# Designing a minibinder for a barstar domain-containing protein

The target is a barstar (barnase inhibitor) domain-containing protein from Micrococcales.

Target sequence: MTTDWIAMPGSPTLEEKSEPYLVRASESGHLRQFLSSAGASVVDVDLGDSTSLVDVVGVLREGLEFPSWCGSGWDAVHDAFPELRAAWPLPLAIVVAGLPKLMAAKPHLALNTVLGLSRLCEEFSIAGDQVLVFYVGDRWDD

Starting binder sequence: MSEESKKRKSRILRKFRKIFRIFLQMIKDAEESGKSDFTEEDLELLAEDFEEFIEEWLRRFEEEEQ

The predicted pose of the binder on its target:
Amino acid sequence: MTTDWIAMPGSPTLEEKSEPYLVRASESGHLRQFLSSAGASVVDVDLGDSTSLVDVVGVLREGLEFPSWCGSGWDAVHDAFPELRAAWPLPLAIVVAGLPKLMAAKPHLALNTVLGLSRLCEEFSIAGDQVLVFYVGDRWDD
Amino acid sequence: MSEESKKRKSRILRKFRKIFRIFLQMIKDAEESGKSDFTEEDLELLAEDFEEFIEEWLRRFEEEEQ
Repeated sequence: MTTDWIAMPGSPTLEEKSEPYLVRASESGHLRQFLSSAGASVVDVDLGDSTSLVDVVGVLREGLEFPSWCGSGWDAVHDAFPELRAAWPLPLAIVVAGLPKLMAAKPHLALNTVLGLSRLCEEFSIAGDQVLVFYVGDRWDD
Repeated sequence: MSEESKKRKSRILRKFRKIFRIFLQMIKDAEESGKSDFTEEDLELLAEDFEEFIEEWLRRFEEEEQ
């Protein structure tokens, strides 16, 4: 029996088989090949130029194609996240660039973003649906 | 507490420990590069935010299992 659930590989592409998934920039191509072969929808967002919560939410709204009623705060993201089931075939992989730059500039914003996304994905997992987040970064290559 | 509940709590705690380790490493890297704007107060605030988030998350899990 084949399921739609993606099992994470034990490979140098991922540092660990657990969330948050960190992917070295040099391994981004292997990550994308794995996700494509697993049949995942892939969405790219870049947090590196974000300087406020409004910026982070805006990047997420645009990249994830949230409904037009989605506001500009984290509560709005939480309310819109379930709509991913209508917008994207699952499993969905969200490939996030720019976290190291955001962490250096706005560490509290970066922390809350990572924690918020982790909570939202876990809520999907409890419901039997899979949304994964991968953080691609040059600093992971060091 | 059931075995399933214990496994779920353990998984959640491992996830949050990993997130915290990543942030501490990034702060350490910033200090080593001479770009550290982080004070001891900044580190305390990050730790408090993190602990509050974990406690709220775990409380929600326990409520859903009841």

Every structure here, and the effect of every sequence change, is inferred by computation rather than measured.

## The surface around target Met103 and His108

How does the Gln25Asp/Met26Leu/Asp37Asn variant bind compared with its parent, the best design so far?

Prediction: More weakly. In the starting binder, Met26 of helix 1 rests against target Pro100, Met103 and Arg139, while neighbouring Gln25 and loop residue Asp37 have no stable contacts. The variant cannot be placed reliably on the target, so the cause is unclear.

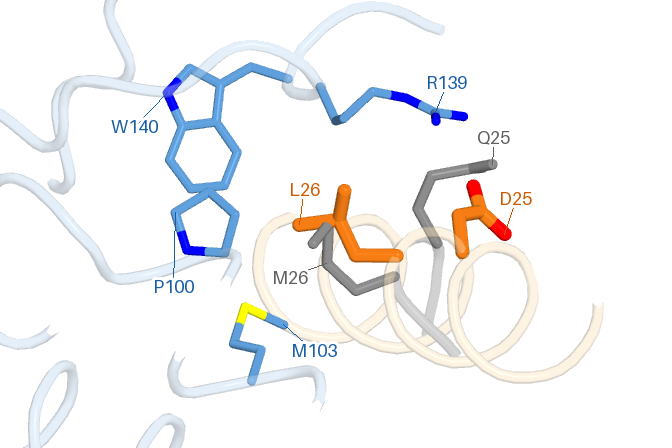
Met26Leu and Gln25Asp near target Pro100, Met103, Arg139 and Trp140, with old side chains gray, new ones orange and target residues blue. Each close-up shows one of several predicted models, with close polar atoms joined by dashes; a bond that most other predictions lack is treated as absent in the text.

Gln25Asp/Asp49Glu: keep or toss?

Prediction: Toss; binding worsens. Binder Asp49, in helix 2, hydrogen-bonds to target His108, and glutamate carries the same charge farther out. The variant's position is uncertain, so either substitution could be responsible, though Gln25Asp is common to both variants so far.

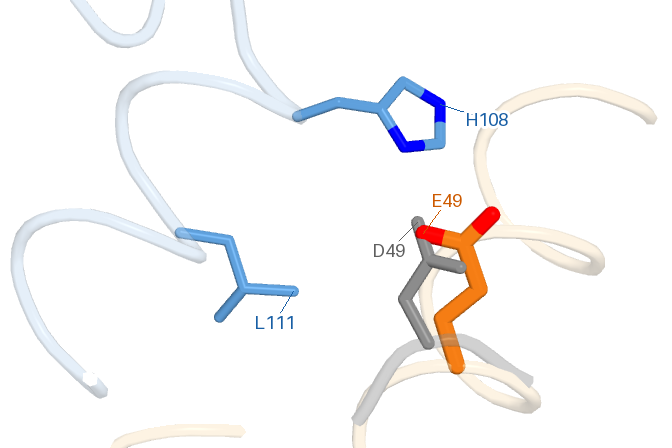
Asp49Glu near target His108 and Leu111, with the variant laid onto the earlier pose.

## The charges facing target Glu19 and Glu122

Is Arg11Leu/Lys15Glu beneficial, detrimental or neutral?

Prediction: Detrimental. Both helix 1 residues form salt bridges with target Glu122, and Lys15 also pairs with target Glu19 and hydrogen-bonds to Ser118. No dependable pose emerges, plausibly because two positive charges disappear and a negative one now faces an acidic patch.

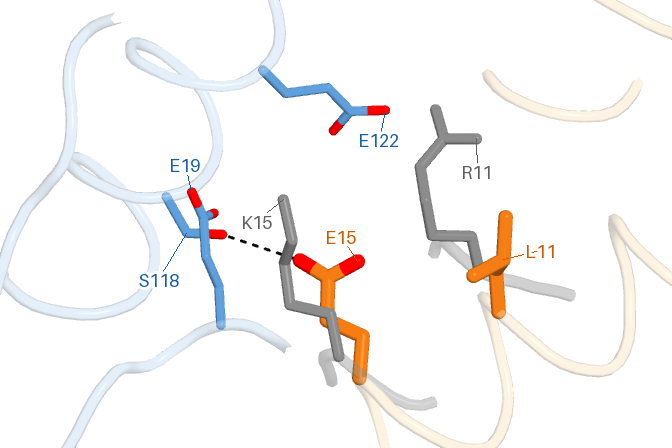
Lys15Glu and Arg11Leu near target Glu19, Ser118 and Glu122.

Does binding survive Lys15His/Leu45Arg intact?

Prediction: No, it weakens. Histidine is shorter than lysine and mostly uncharged, a poor match for two target glutamates. Binder Leu45, in helix 2, has no stable contact to lose. That points toward position 15, although the variant's placement is too uncertain to tell.

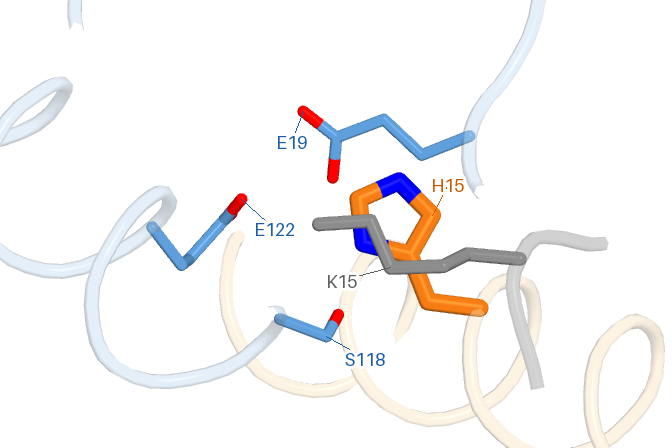
Lys15His near target Glu19, Ser118 and Glu122.

How does Arg11Asp/Lys15Leu bind compared with the parent?

Prediction: More weakly, again without a trustworthy pose. Leucine can form neither of lysine's salt bridges nor its hydrogen bond, and aspartate may repel target Glu122. The starting design remains the parent.

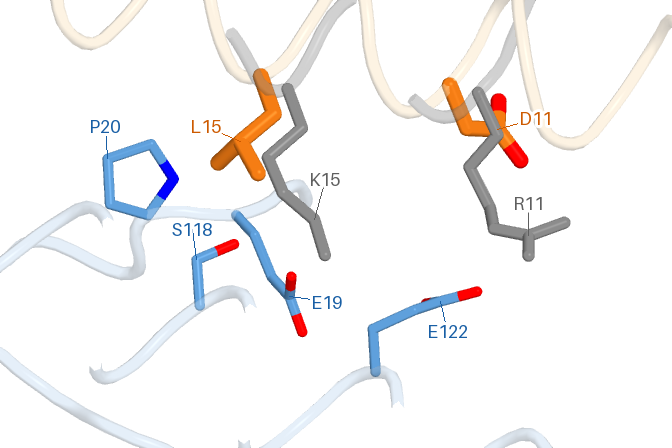
Lys15Leu and Arg11Asp near target Glu19, Pro20, Ser118 and Glu122.

## The nonpolar face from target Pro20 to Leu115

Lys18Gly/Ile22Leu/Asp49Glu: keep or toss?

Prediction: Keep; binding improves, and this variant becomes the parent. In helix 1, Lys18 has a salt bridge to target Glu16 and hydrogen bonds to the backbone of Ser18 and Pro20, whereas glycine only grazes Glu19 and Pro20. Binder Leu22 retains isoleucine's contacts with target Pro20, Leu22 and Trp140 and adds Met103 and Val114. Binder Glu49 leaves target His108 to lie against Leu111 and hydrogen-bond to Asn112.

The whole binder shifts, bringing its Leu45 against target His108. Broader nonpolar contact may outweigh the lost polar bonds, but no single substitution can take the credit.

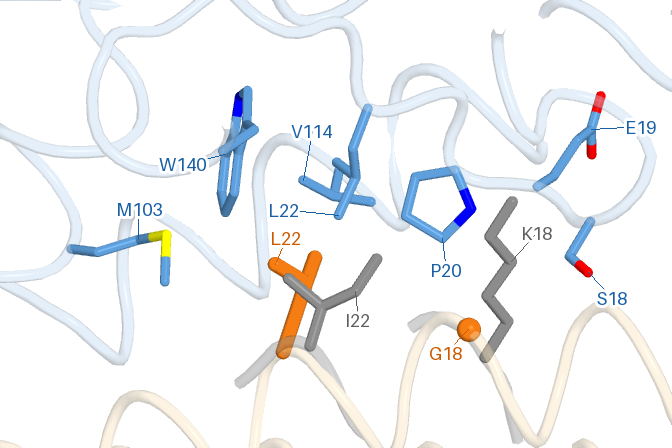
Ile22Leu and Lys18Gly among target Ser18, Glu19, Pro20, Leu22, Met103, Val114 and Trp140.

Which label fits Leu22Phe/Arg60Asn: beneficial, detrimental or neutral?

Prediction: Detrimental. The binder's new phenylalanine reaches target Leu99 and Leu111 but gives up Leu22 and Trp140, suggesting that the ring sits differently from leucine. In helix 2, Asn60 loses the salt bridge that arginine makes with target Glu122 in this parent. Either change could be costly.

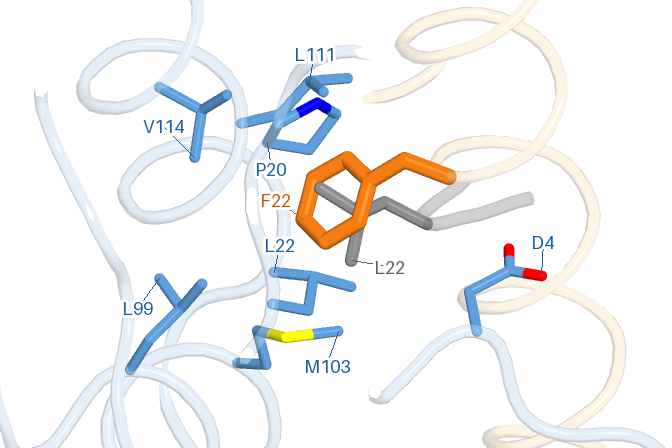
Leu22Phe among target Asp4, Pro20, Leu22, Leu99, Met103, Leu111 and Val114.

Does binding come through Lys15Met/Phe38Ala/Leu45Glu intact?

Prediction: No, it weakens. Binder Met15 still touches target Glu19 but loses the salt bridges and the bond to Ser118. In the binder's loop, Ala38 lacks the phenylalanine's contacts with target Ala104 and Pro107, and Glu45 only brushes His108. With three sites eroded, the cost cannot be apportioned.

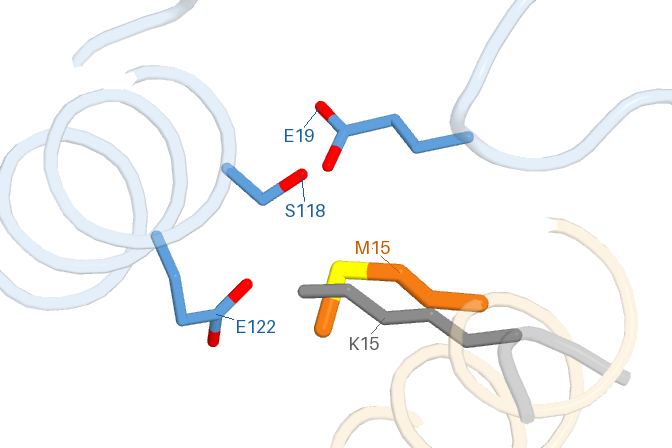
Lys15Met near target Glu19, Ser118 and Glu122.

How does Ile19Met/Leu46Glu compare with the parent?

Prediction: It binds far more weakly. Binder Ile19, in helix 1, sits against target Pro20 and Leu115, and Leu46, in helix 2, against Pro107, His108 and Leu111. The variant has no reliable placement. A charge in that largely nonpolar site is a likely problem, and flexible methionine may fit less snugly than branched isoleucine.

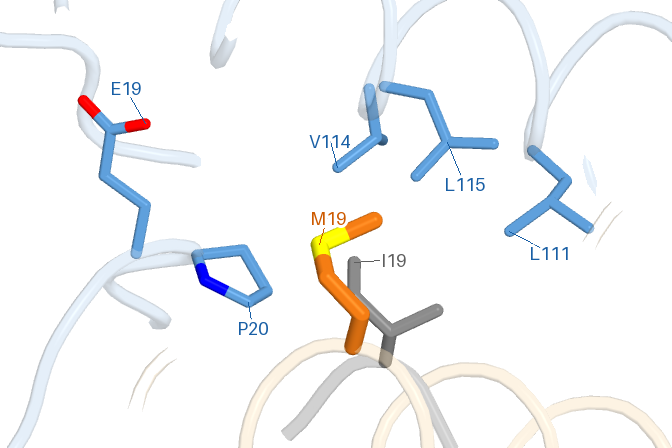
Ile19Met near target Glu19, Pro20, Leu111, Val114 and Leu115.

Phe38Leu/Phe53Leu: keep or toss?

Prediction: Toss; binding worsens sharply. Binder Phe38 covers target Ala104 and Pro107, while Phe53, in helix 2, meets Leu115. Leucine preserves their nonpolar character, yet the pose becomes uncertain, suggesting that ring size or shape matters at one or both positions.

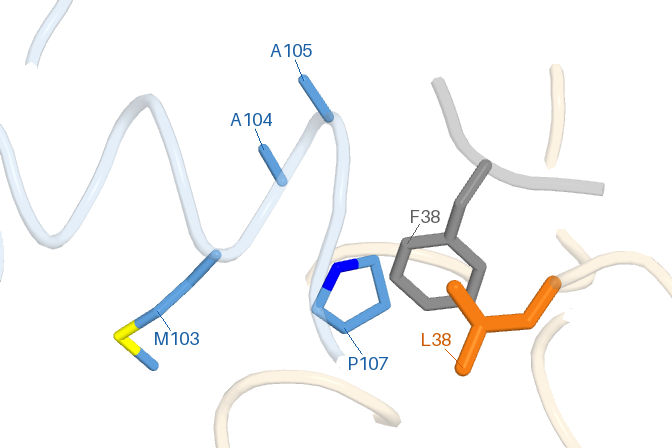
Phe38Leu near target Met103, Ala104, Ala105 and Pro107, with the variant laid onto the earlier pose.

Is Ile19Glu/Asp42Gln beneficial, detrimental or neutral?

Prediction: Strongly detrimental, with no well-defined pose. Glutamate brings a charge where isoleucine meets target Pro20 and Leu115, and burying it would probably be costly. Glutamine also removes the charge that binder Asp42, in helix 2, uses to pair with target Lys106.

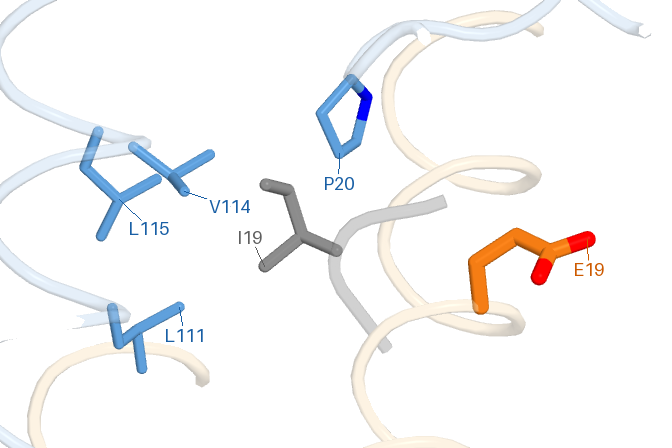
Ile19Glu near target Pro20, Leu111, Val114 and Leu115, with the variant laid onto the earlier pose.

Does binding survive Ile19Asp/Arg21Leu?

Prediction: No, it weakens greatly, and the binder cannot be positioned with confidence. Its Arg21, in helix 1, has no lasting target contact in this parent, so suspicion falls on position 19. Aspartate is short, charged and unfavorable in helices, a poor stand-in for isoleucine.

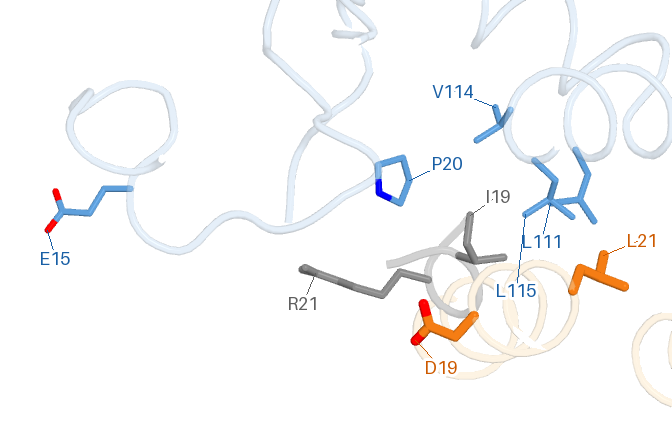
Ile19Asp and Arg21Leu, shown with target Glu15, Pro20, Leu111, Val114 and Leu115.

## The interface rim and target Leu115, Arg119 and Arg139

How does Ile12Leu/Lys28Arg bind relative to the parent?

Prediction: More tightly, making it the new parent. Neither helix 1 position holds a target contact before or after. Elsewhere, binder Lys15 loses its salt bridge to target Glu19, and binder Leu22 its contact with target Leu22. The contacts do not explain the gain, though both new residues are good helix formers.

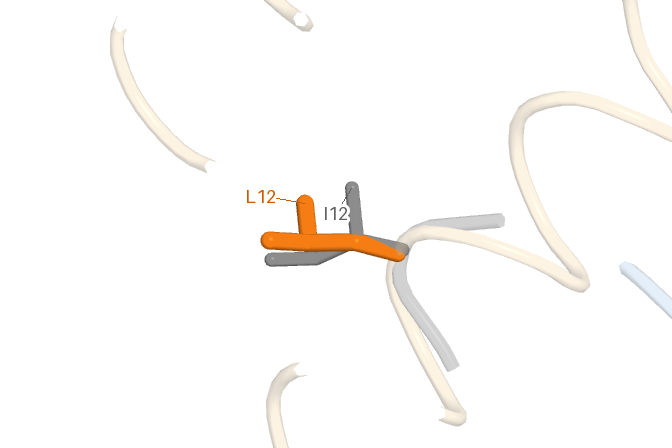
Ile12Leu, with no target residue close enough to be drawn.

Gln25Asp/Met26Leu: keep or toss?

Prediction: Toss; binding worsens markedly. Binder Gln25 now lies against target Met103, whereas aspartate merely skims Arg139. Leucine at 26 keeps methionine's contacts with target Met103 and Pro107. The visible loss is therefore at position 25, where aspartate may also destabilize the helix.

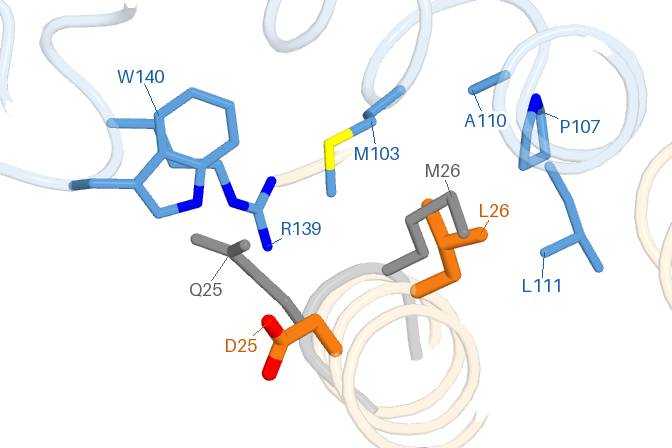
Met26Leu and Gln25Asp near target Met103, Pro107, Ala110, Leu111, Arg139 and Trp140.

Is Asp37Asn/Trp57Glu beneficial, detrimental or neutral?

Prediction: Strongly detrimental. Binder Asp37 makes a backbone hydrogen bond with target Ala104, and asparagine also bonds to that backbone. In helix 2, Trp57 has no stable contact in this parent, and glutamate scarcely reaches target Arg119. Binder Phe38, Leu45 and Glu49 lose contacts with target Ala104, His108 and Leu111 respectively, hinting that the loop and helix 2 sit less well.

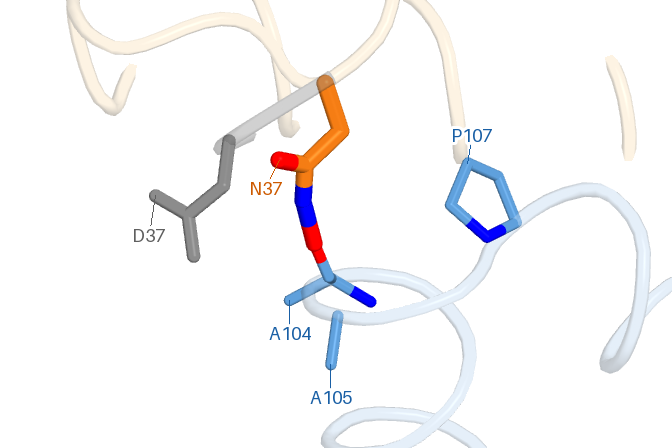
Asp37Asn near target Ala104, Ala105 and Pro107, with the old binder laid onto the new pose.

Does binding survive Arg21His/Gln25Asp intact?

Prediction: No, it weakens. Binder position 21 has no steady partner with either side chain. Asp25 only brushes target Met103 and Arg139, replacing glutamine's firmer contact with Met103, which makes it the likelier cause.

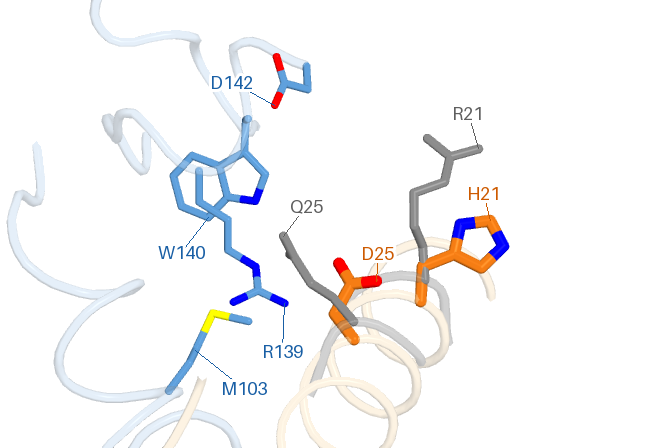
Gln25Asp and Arg21His, shown with target Met103, Arg139, Trp140 and Asp142.

How does Phe23Leu/Gln25Asp/Asp37Asn compare with the parent?

Prediction: It binds far more weakly. This time binder Asp25 forms a salt bridge with target Arg139, and Asn37 both touches and hydrogen-bonds to Ala104. Position 23, in helix 1, has no stable contact either way. However, binder Gln25, Phe38 and Phe50 no longer supply their contacts with target Met103, Ala104 and Leu111. A new salt bridge evidently need not bring a predicted gain.

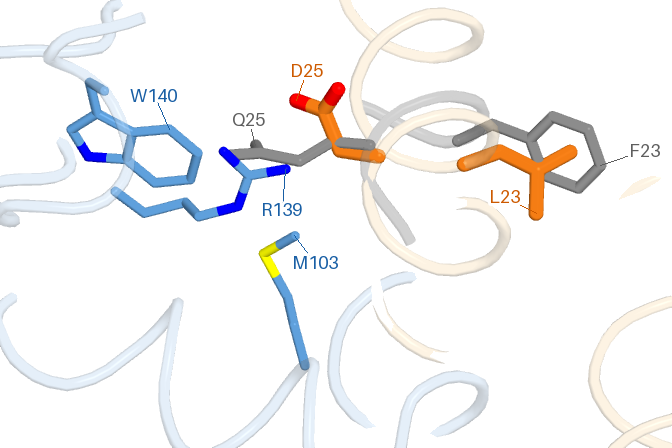
Gln25Asp and Phe23Leu, shown with target Met103, Arg139 and Trp140.

Ile19Thr/Phe53Tyr: keep or toss?

Prediction: Toss; binding worsens greatly. Both original binder residues meet target Leu115. Tyrosine keeps that contact, but the smaller, more polar threonine only grazes it, and binder Lys15 loses its bond to target Ser118. Looser packing at 19 is a plausible cause, though tyrosine's hydroxyl may contribute.

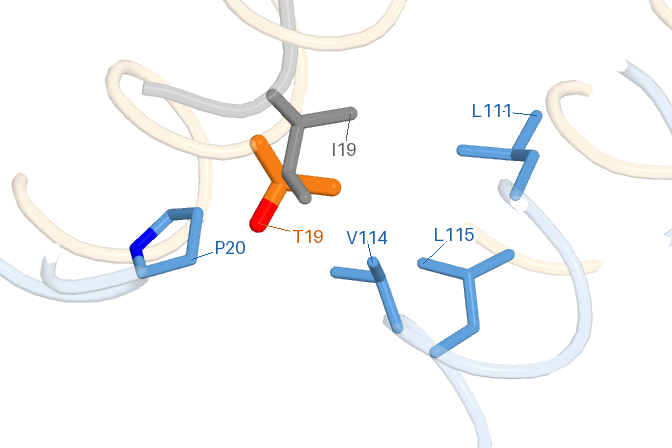
Ile19Thr near target Pro20, Leu111, Val114 and Leu115.

Is Met26Leu/Trp57Glu beneficial, detrimental or neutral?

Prediction: Beneficial, and both substitutions are carried forward. The pose shifts, and binder Leu26 keeps target Met103 while trading Pro107 for Leu99, Pro100 and Trp140. Binder Glu57 forms a salt bridge with target Arg119. Binder Ile19 also gains target Val114, although Glu49 loses its bond to Asn112.

On this same parent, Met26Leu fares badly beside Gln25Asp, as does Trp57Glu beside Asp37Asn. Those partners may be the liabilities, or the two substitutions may need each other to reach the new pose.

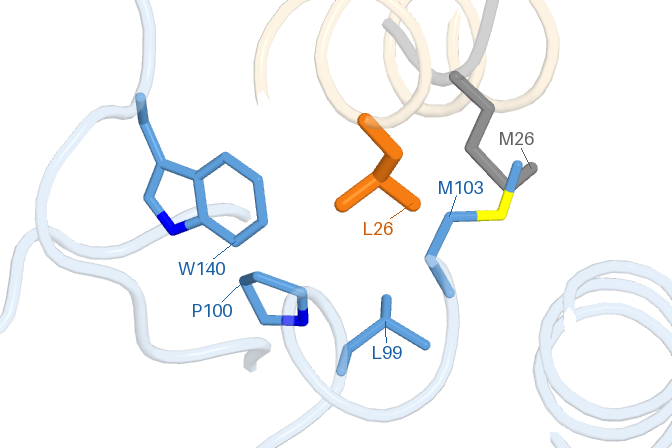
Met26Leu among target Leu99, Pro100, Met103 and Trp140, with the old binder laid onto the new pose.

## The whole interface

The best design overall carries Ile12Leu/Lys18Gly/Ile22Leu/Met26Leu/Lys28Arg/Asp49Glu/Trp57Glu. It is predicted to bind far better than the starting design, with a confidently modelled interface.

Final binder sequence: MSEESKKRKSRLLRKFRGIFRLFLQLIRDAEESGKSDFTEEDLELLAEEFEEFIEEELRRFEEEEQ

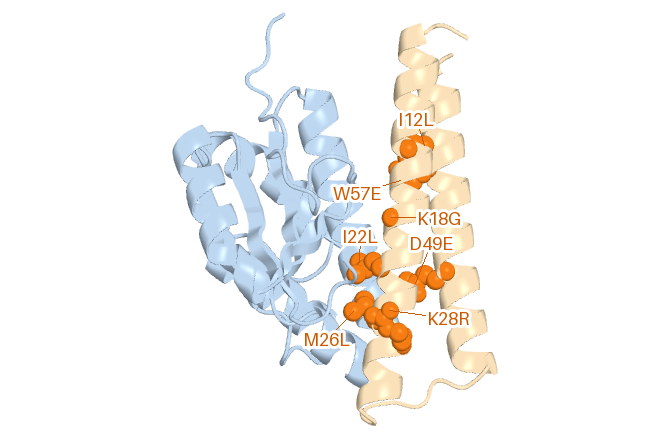
The final complex, with the target pale blue, the binder pale orange and side chains that differ from the start as orange spheres.

The predictions favor a nonpolar center. Binder Ile19, Leu22, Phe23 and Leu26 cover the target surface formed by Pro20, Leu22, Leu99, Pro100, Met103, Leu111, Val114, Leu115 and Trp140. Binder Phe38 and Leu46 flank target Pro107, and Phe50 and Phe53 meet Leu115. Branched aliphatic side chains appear to suit positions 19, 22, 26 and 46, and phenylalanine 38 and 53.

At the edges, the predictions favor complementary charges: binder Lys15 with target Glu122, Glu57 with Arg119, Asp29 and Glu32 with Arg139, and Arg28 with Asp141. Binder Gln25 hydrogen-bonds to the backbone of that same aspartate.

They disfavor replacing binder Lys15 or Ile19, putting charges in the nonpolar center, shrinking the rings at 38 and 53, and introducing Asp25 or Asn37. Because every variant combines substitutions, these preferences remain inferences, best supported where different combinations agree.